Nanobody substitutions against the transcriptional regulator R00410

The target, the uncharacterized HTH-type transcriptional regulator R00410 of Rhizobium meliloti: MIENKKKPNPIDIHVGSRIRLRRTMLGMSQEKLGESLGITFQQIQKYEKGTNRVGASRLQNISQILNVPVSFFFEDAPGDGGGTGPGMAEASSSNYVVDFLSSSEGLQLNRAFVKISDPKVRRKLVDLVKALAAEAESE

The starting binder, a nanobody of 117 residues: EVQLVESGGGLVQPGRSLTLSCAASGSITEDNIMGWYRQAPGKQRELVAAILRRSSIYADSVKGRFTISRDNAKNSIYLQMNSLRPEDTALYYCARAKDDDGSAQYWGQGTQVTVSS

The predicted pose of the binder on its target:
Amino acid sequence: MIENKKKPNPIDIHVGSRIRLRRTMLGMSQEKLGESLGITFQQIQKYEKGTNRVGASRLQNISQILNVPVSFFFEDAPGDGGGTGPGMAEASSSNYVVDFLSSSEGLQLNRAFVKISDPKVRRKLVDLVKALAAEAESE
Amino acid sequence: EVQLVESGGGLVQPGRSLTLSCAASGSITEDNIMGWYRQAPGKQRELVAAILRRSSIYADSVKGRFTISRDNAKNSIYLQMNSLRPEDTALYYCARAKDDDGSAQYWGQGTQVTVSS
């Protein structure tokens, strides 16, 4: 059977594209970004093409160097505007969660949710979402 | 090798809209960064908007008013400019950035946009 471990994840491709766009807007070379991170420009190329996943700590460092919030790299993500992904093999539940968290809708929801400091309100919102999700499953 | 031809510029009143088009004679792929730049008289050329795959970015001065898009079937990119202001007056260029270093390599001749009452 065809092994998919070398196929780039759509989210990694998207994050890489956002890094490349922002770096290009700043007029920064791949070599300069690599120097700031202590890695080679070849590693930057792989990040930008999505063939290497950028780890969370590395992505935070990149956001500081490029002077954008980490959420910038998830704007326009495939899960909010690209429709379904029918060509992908069915993924684990963790992949499903990553897709939502990377979508524009997921980021917007999380940003609003973290501004709610009252834990009772947070719990009620979680309960509401669960109830709506249970209703959607019955259809 | 790659030729870029802009069109759609003109004289418009403030608050109006224009759509700029850029047709490429060579193949452009979604892995190429395409962009719109502008240069006002006496100023340096500045990036207005860029697109890579389905993702786009904008200069702060045009964010919310301008939209870049790409039609791969027509080998073209577009810039929808809404709520135009006199400070948007400039010669607008379509460009293809070099792959890895991000420098613009191919330029069109430009199309003039003039916003005046």

The site centres on a target helix, where Leu21, Thr24 and Met25 offer nonpolar surface among Arg18, Arg20 and Arg23, and continues through a loop to Gln30. The binder's CDR1 and CDR2 lie against the helix, and its CDR3 reaches Gln30. Numbering is sequential along each chain, with no antibody scheme. All structures and binding outcomes here are computed predictions, not measurements. Each candidate makes substitutions in the template, the best binder so far.

1. Q: Binder Arg54 rests on target Pro78, and binder Ser55 hydrogen-bonds to target Arg18. Rank R54H with S55R against the template: which is predicted to bind more strongly? A: Neither; they look equivalent, and the template stays. The pose shifts, His54 has no lasting contact, and Arg55 meets target His14 and Ser17, hydrogen-bonding to the former. Gains may offset losses.

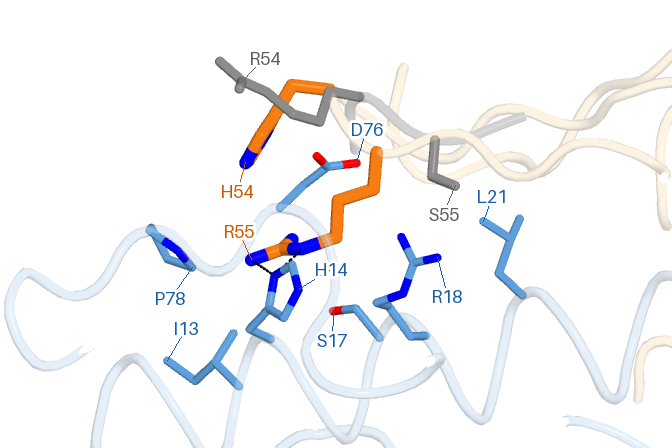
R54H and S55R near target His14, Ser17, Arg18 and Pro78, with old side chains gray, new ones orange and target residues blue. Throughout, dashed lines are the polar contacts of just the one model drawn; a bond that most other predictions lack is treated as absent in the text.

2. Q: Binder Asp101 grazes target Arg23 and Met28, while binder Ala104 has no stable contact. Would D101Y with A104E be expected to raise or lower binding? A: Raise it, most likely, and both enter the template. In a shifted pose, Tyr101 lies against target Gln30 and pairs backbones with it. The backbones of binder Tyr101 and Gly102 also hydrogen-bond to target Arg23. Glu104 finds no partner, so tyrosine seems the likelier contributor, though it is not tested alone.

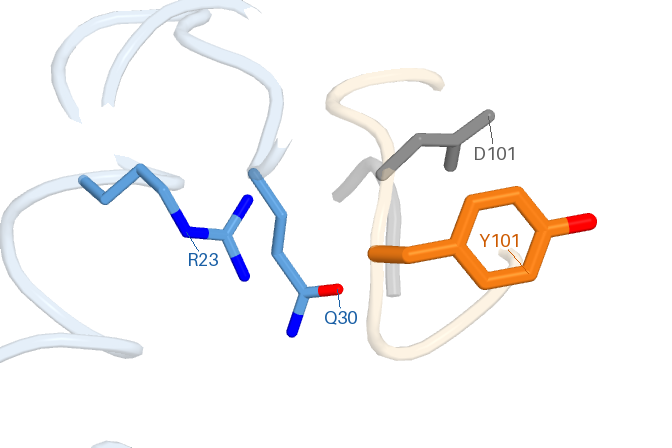
D101Y beside target Arg23 and Gln30.

3. Q: Binder Ser103 sits against target Gly27 and Met28, hydrogen-bonding to the glycine's backbone. True or false: S103R would cost predicted binding. A: True, a great deal is lost. Arg103 lies on target Ser29 instead, and binder Asp100 and Tyr101 lose their hydrogen bonds to target Gln30. The long side chain probably unseats CDR3 from the target's loop.

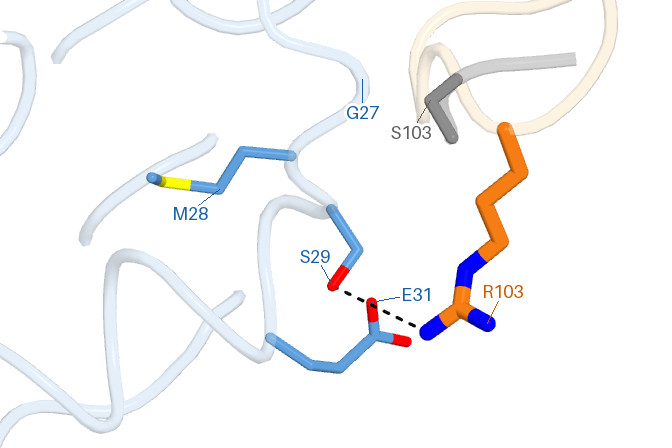
S103R beside target Gly27, Met28 and Ser29.

4. Q: Binder Ser56 hydrogen-bonds through its backbone to target Arg18 and Asp76, and binder Tyr101 engages target Arg23 and Gln30. Does S56T with Y101D improve modelled binding? A: No, it makes it worse. The pose moves, but Thr56 keeps both bonds. Asp101 forms a salt bridge with target Arg23, while the packing against Gln30 and binder Gly102's hydrogen bond disappear. Charge pairing apparently does not replace the ring, although threonine may share the blame.

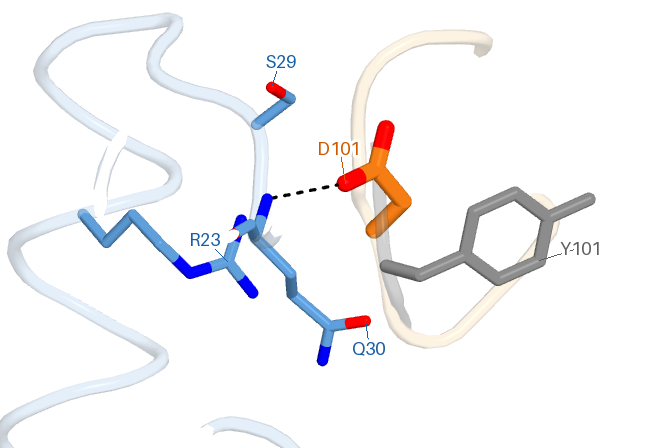
Y101D beside target Arg23, Ser29 and Gln30.

5. Q: Binder Leu52 nestles among target Ser17, Arg20 and Leu21. Compare L52K with the template: which is predicted to bind more tightly? A: The template, by far. Lys52 keeps only Leu21, and binder Asp31 loses its backbone hydrogen bond to target Arg20. Lysine likely fits this patch less snugly and brings positive charge to an arginine-rich helix.

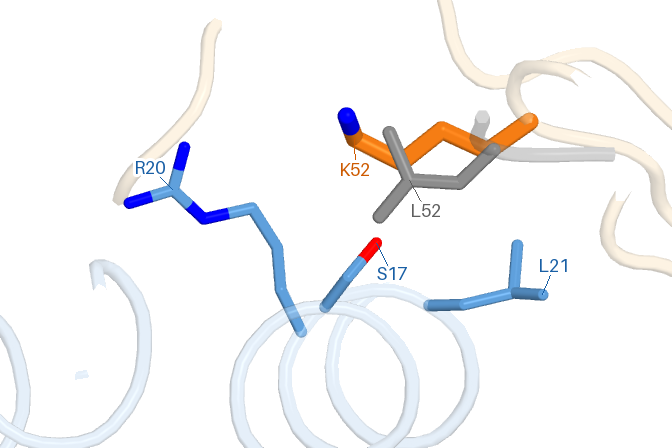
L52K among target Ser17, Arg20 and Leu21.

6. Q: Binder Arg54 leans on target Pro78. What is your verdict on R54N: a help, a hindrance, or neither for predicted binding? A: Neither, really, so arginine stays. Asn54 only brushes target Asp76. As in the first candidate, giving up the proline contact has no evident cost, suggesting that it contributes little.

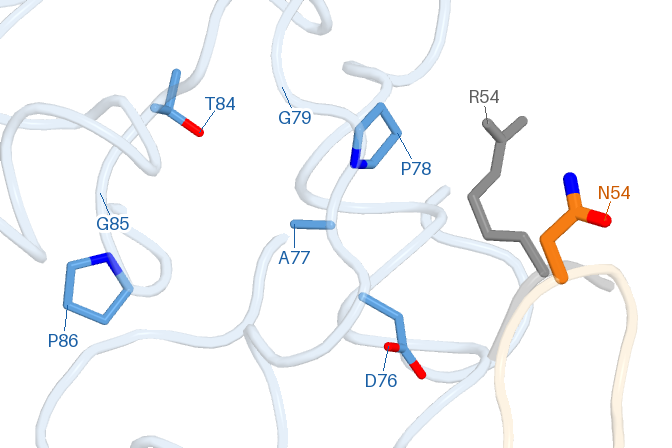
R54N near target Asp76 and Pro78.

7. Q: Binder Glu30 has no lasting contact, while binder Tyr101 meets target Arg23 and Gln30. Rank E30D with Y101D against the template: which is stronger in the prediction? A: The template. Binder Asp30 is also unengaged. Asp101 hydrogen-bonds to both target residues but lacks the ring's packing. Both candidates that restore this aspartate decline despite keeping binder Glu104, which points to tyrosine's value, although each carries a second substitution.

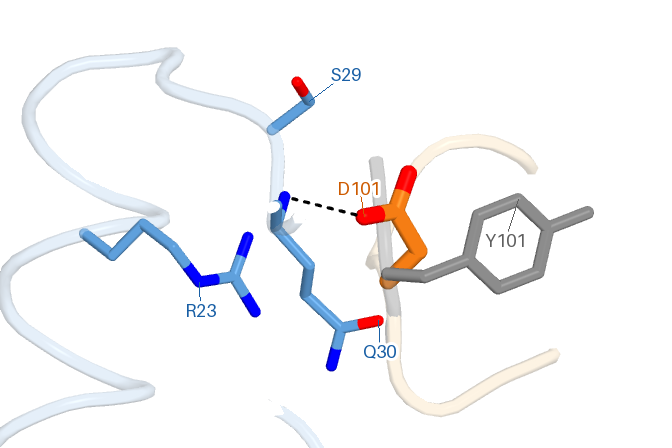
Y101D with target Arg23, Ser29 and Gln30.

8. Q: Binder Ala50 touches target Met25. Would A50S be expected to raise or lower binding? A: Lower it, most likely. Ser50 loses the methionine and only skims target Leu21, which also loses its contact with binder Ile33. A hydroxyl is probably costly to bury against this nonpolar surface without a hydrogen-bond partner.

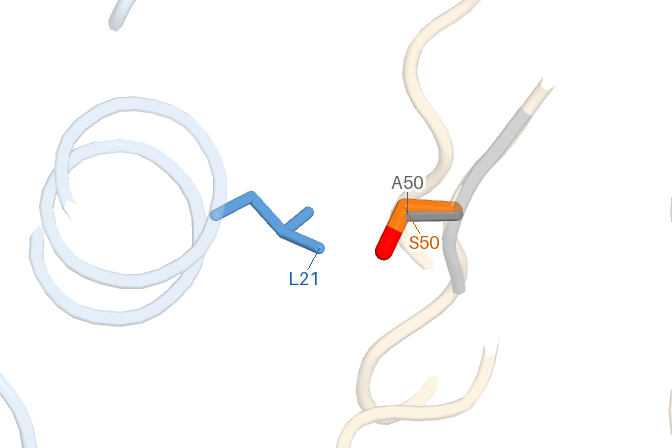
A50S near target Leu21, with the old binder laid onto the new pose.

9. Q: Binder Ser55 lies against target Arg18. True or false: S55V would cost computed binding. A: True, some is lost. Val55 touches target His14, Ser17, Arg18 and Leu21, but its binder neighbours Arg54, Ser56 and Ile57 let go of target Pro78, Asp76 and Met25, respectively. The branched side chain may gain its contacts by displacing the rest of CDR2.

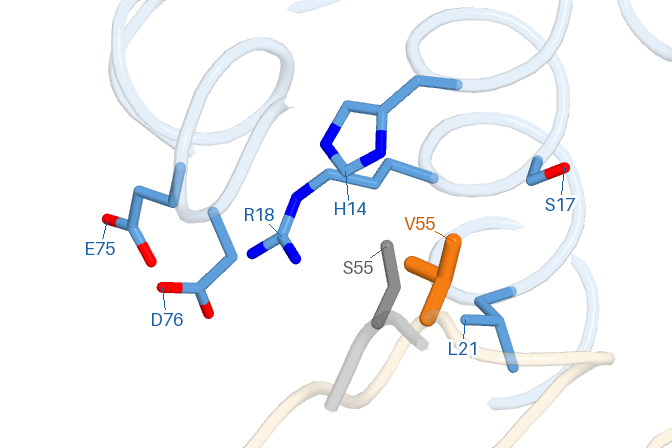
S55V among target His14, Ser17, Arg18 and Leu21.

10. Q: The backbone of binder Ser56 bonds to target Arg18 and Asp76, and binder Asp99 just reaches target Arg20. Does S56M with D99I improve predicted binding? A: No, it makes it far worse. The modelled complex is too uncertain for its contacts to explain the result, and neither substitution can be singled out.

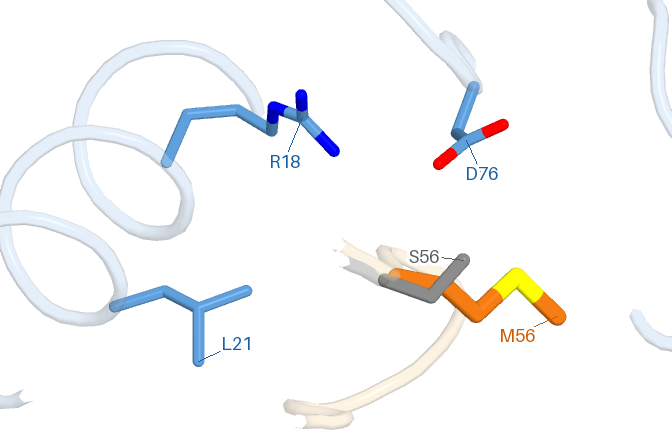
S56M near target Arg18, Leu21 and Asp76, with the variant laid onto the earlier design's pose.

11. Q: Binder Ile57 covers target Leu21, Met25 and Phe72. Compare I57M with the template: which is expected to bind more tightly? A: Neither; they look equivalent, and isoleucine stays. Met57 keeps those contacts and adds target Arg22, so either hydrophobic side chain seems to serve. Binder Ser103 loses its hydrogen bond to target Gly27, hinting that this bond alone is not decisive.

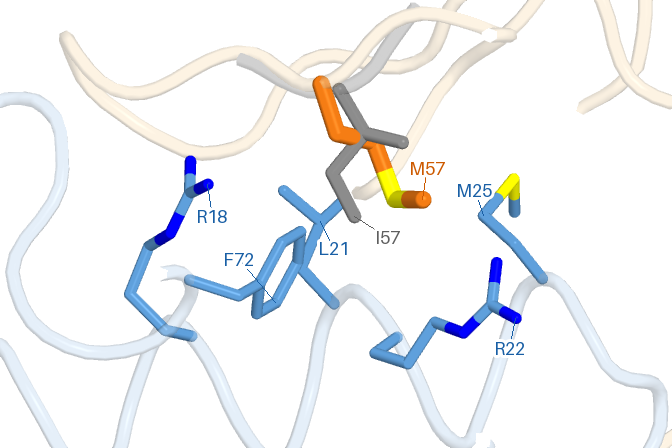
I57M among target Leu21, Arg22, Met25 and Phe72.

12. Q: Binder Ile33 rests on target Arg20, Leu21 and Thr24, and binder Gly102's backbone bonds to target Arg23. Is I33D with G102F a help, a hindrance, or neither for predicted binding? A: A severe hindrance. No reliable arrangement emerges, so contacts offer no explanation. Burying a charge against leucine or crowding the CDR3 loop with a ring could each be responsible.

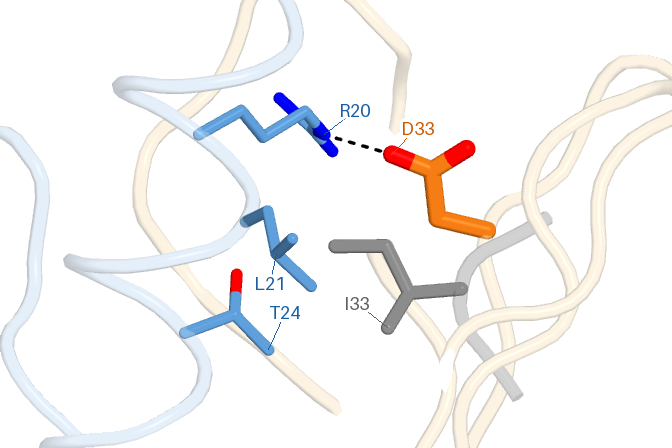
I33D beside target Arg20, Leu21 and Thr24.

13. Q: Binder Gln105 makes no persistent contact. Rank Q105F against the template: which is predicted to bind more strongly? A: The variant appears stronger and becomes the template. Phe105 settles onto target Thr24 and Met25, with other contacts unchanged. Its ring likely extends the hydrophobic interface over the end of the helix.

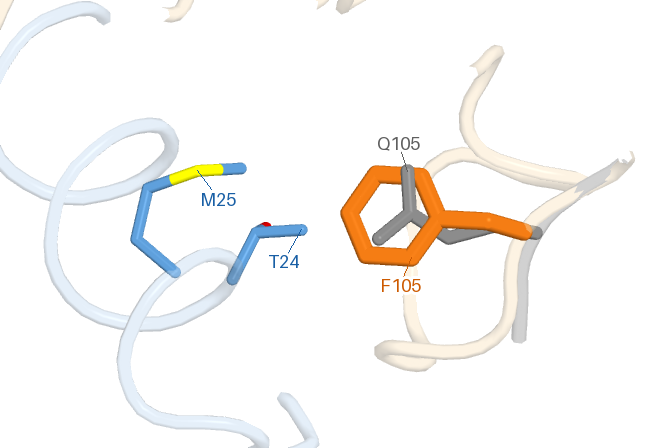
Q105F beside target Thr24 and Met25, with the old binder laid onto the new pose.

14. Q: Binder Ser55 still contacts target Arg18. Would S55A be expected to raise or lower binding? A: Raise it, most likely, and alanine is carried forward. Ala55 makes only glancing contact with target His14, Ser17, Arg18 and Leu21. Binder Ser56 loses its bond to target Asp76, but binder Arg53 gains one to the backbone of target Glu48, despite nearing the like charge of Arg20. A small methyl group may let CDR2 seat more comfortably.

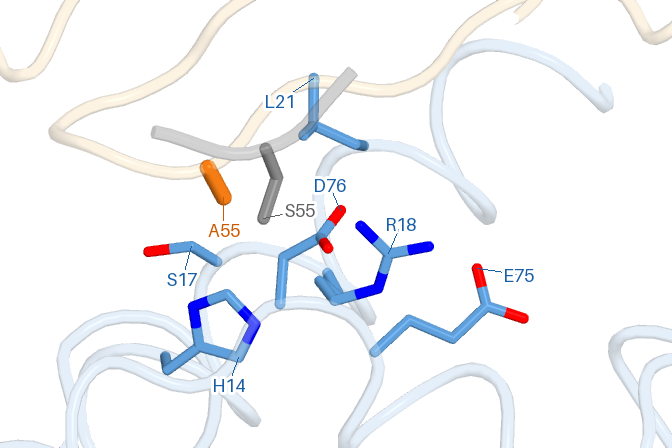
S55A among target His14, Ser17, Arg18 and Leu21.

15. Q: Binder Ala55 lightly touches the target helix from His14 to Leu21. True or false: A55L would cost modelled binding. A: True, and the loss is large. Leu55 presses on target His14 and Ser17, while binder Arg53 and Ser56 lose their hydrogen bonds to target Glu48 and Arg18, respectively. Like valine, leucine probably crowds this spot. The arginine tolerated earlier alongside R54H may be flexible enough to escape.

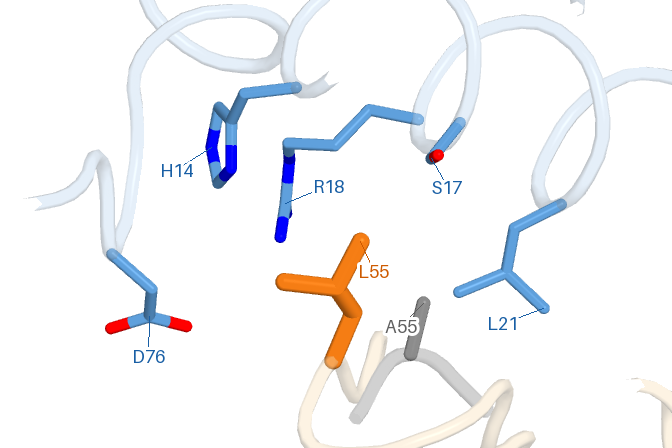
A55L beside target His14, Ser17 and Arg18.

16. Q: Binder Ile33 contacts target Arg20, Leu21 and Thr24, and binder Ile57 contacts target Leu21, Met25 and Phe72. Does I33P with I57L improve computed binding? A: No, it makes it much worse. Pro33 retains only Arg20, and Leu57 loses Met25. Thinner coverage of the nonpolar patch is a plausible cause, and proline may also distort CDR1, but the two effects cannot be separated.

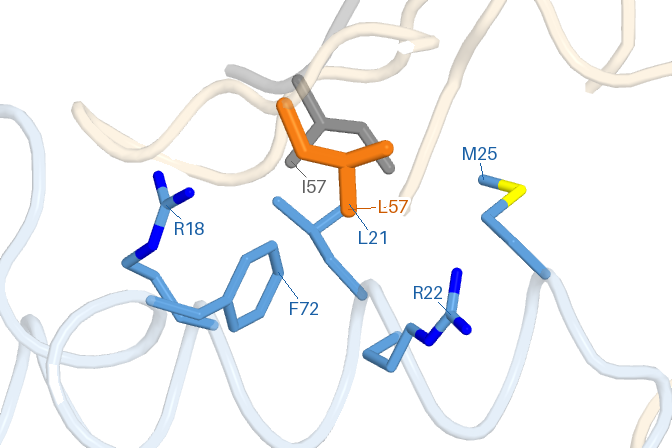
I57L near target Leu21, Met25 and Phe72.

17. Q: Binder Tyr101 engages target Arg23 and Gln30, while binder Ser103 touches target Thr24 and hydrogen-bonds to Gly27. Compare Y101L plus S103M with the template: which is predicted to bind more tightly? A: The template, by a wide margin. Leu101 trades tyrosine's contacts for target Phe41. Met103 spreads over target Thr24, Gly27, Met28 and Ser29 without the hydrogen bond. CDR3 seems to rearrange, and a new salt bridge from binder Asp100 to target Arg23 does not compensate.

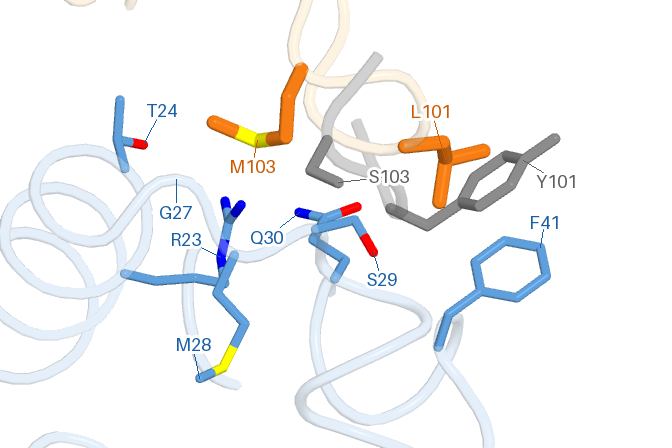
Y101L and S103M near target Arg23, Gly27, Gln30 and Phe41.

18. Q: Binder Ser103 fits against target Thr24 and Gly27. Is S103M alone a help, a hindrance, or neither for expected binding? A: A large hindrance, even with binder Tyr101 present. Met103 touches target Gly27 and Ser29 but loses serine's hydrogen bond, and binder Asp100 loses its backbone bonds to target Arg23 and Gln30. As with arginine, a long side chain here probably disrupts the surrounding network.

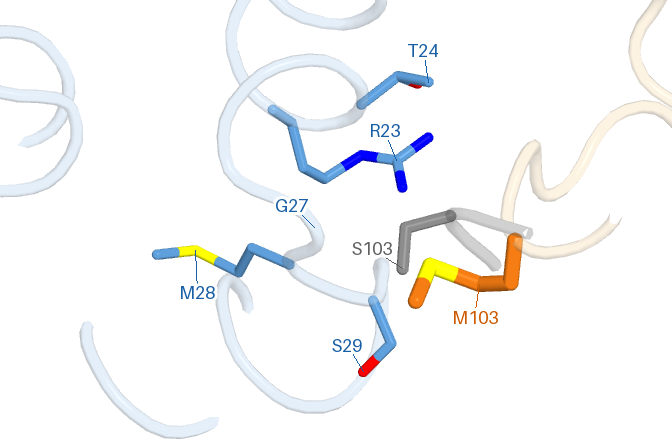
S103M near target Thr24, Gly27 and Ser29.

The best design is candidate 14, which carries S55A, D101Y, A104E and Q105F. It has a confidently modelled interface and is predicted to bind far better than the start. Its sequence: EVQLVESGGGLVQPGRSLTLSCAASGSITEDNIMGWYRQAPGKQRELVAAILRRASIYADSVKGRFTISRDNAKNSIYLQMNSLRPEDTALYYCARAKDDYGSEFYWGQGTQVTVSS

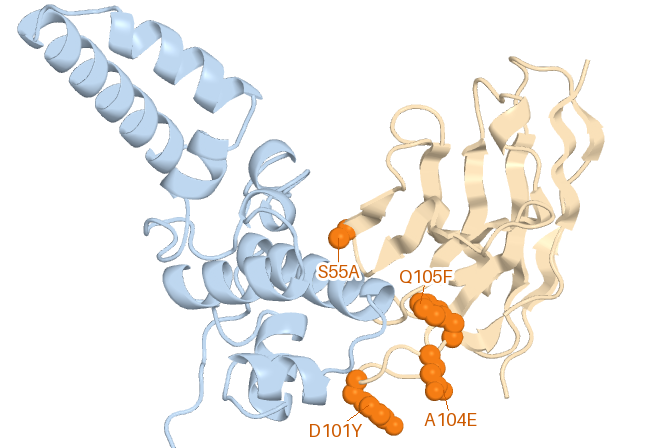
The whole final complex, with the target pale blue, the binder pale orange and side chains that differ from the start as orange spheres.

The predictions favor a binder that covers target Leu21, Thr24, Met25 and Phe72 with nonpolar side chains. Binder Ile33, Leu47, Ala50, Leu52, Ile57 and Phe105 supply that cover, and methionine serves equally at 57. They also favor backbone hydrogen bonds to the target's arginines: binder Asp31 to Arg20, Ser56 to Arg18, and residues 100 to 102 to Arg23. In CDR3, the preferred arrangement has tyrosine at 101 against target Gln30 and a small serine at 103 against target Gly27. In CDR2, alanine does best at 55, while 54 appears tolerant.

The predictions disfavor a hydroxyl at binder position 50, lysine at 52, branched hydrophobic side chains at 55, long ones at 103 and, less certainly, aspartate at 101. An added contact appears most useful when it leaves the neighbouring packing and backbone hydrogen bonds in place.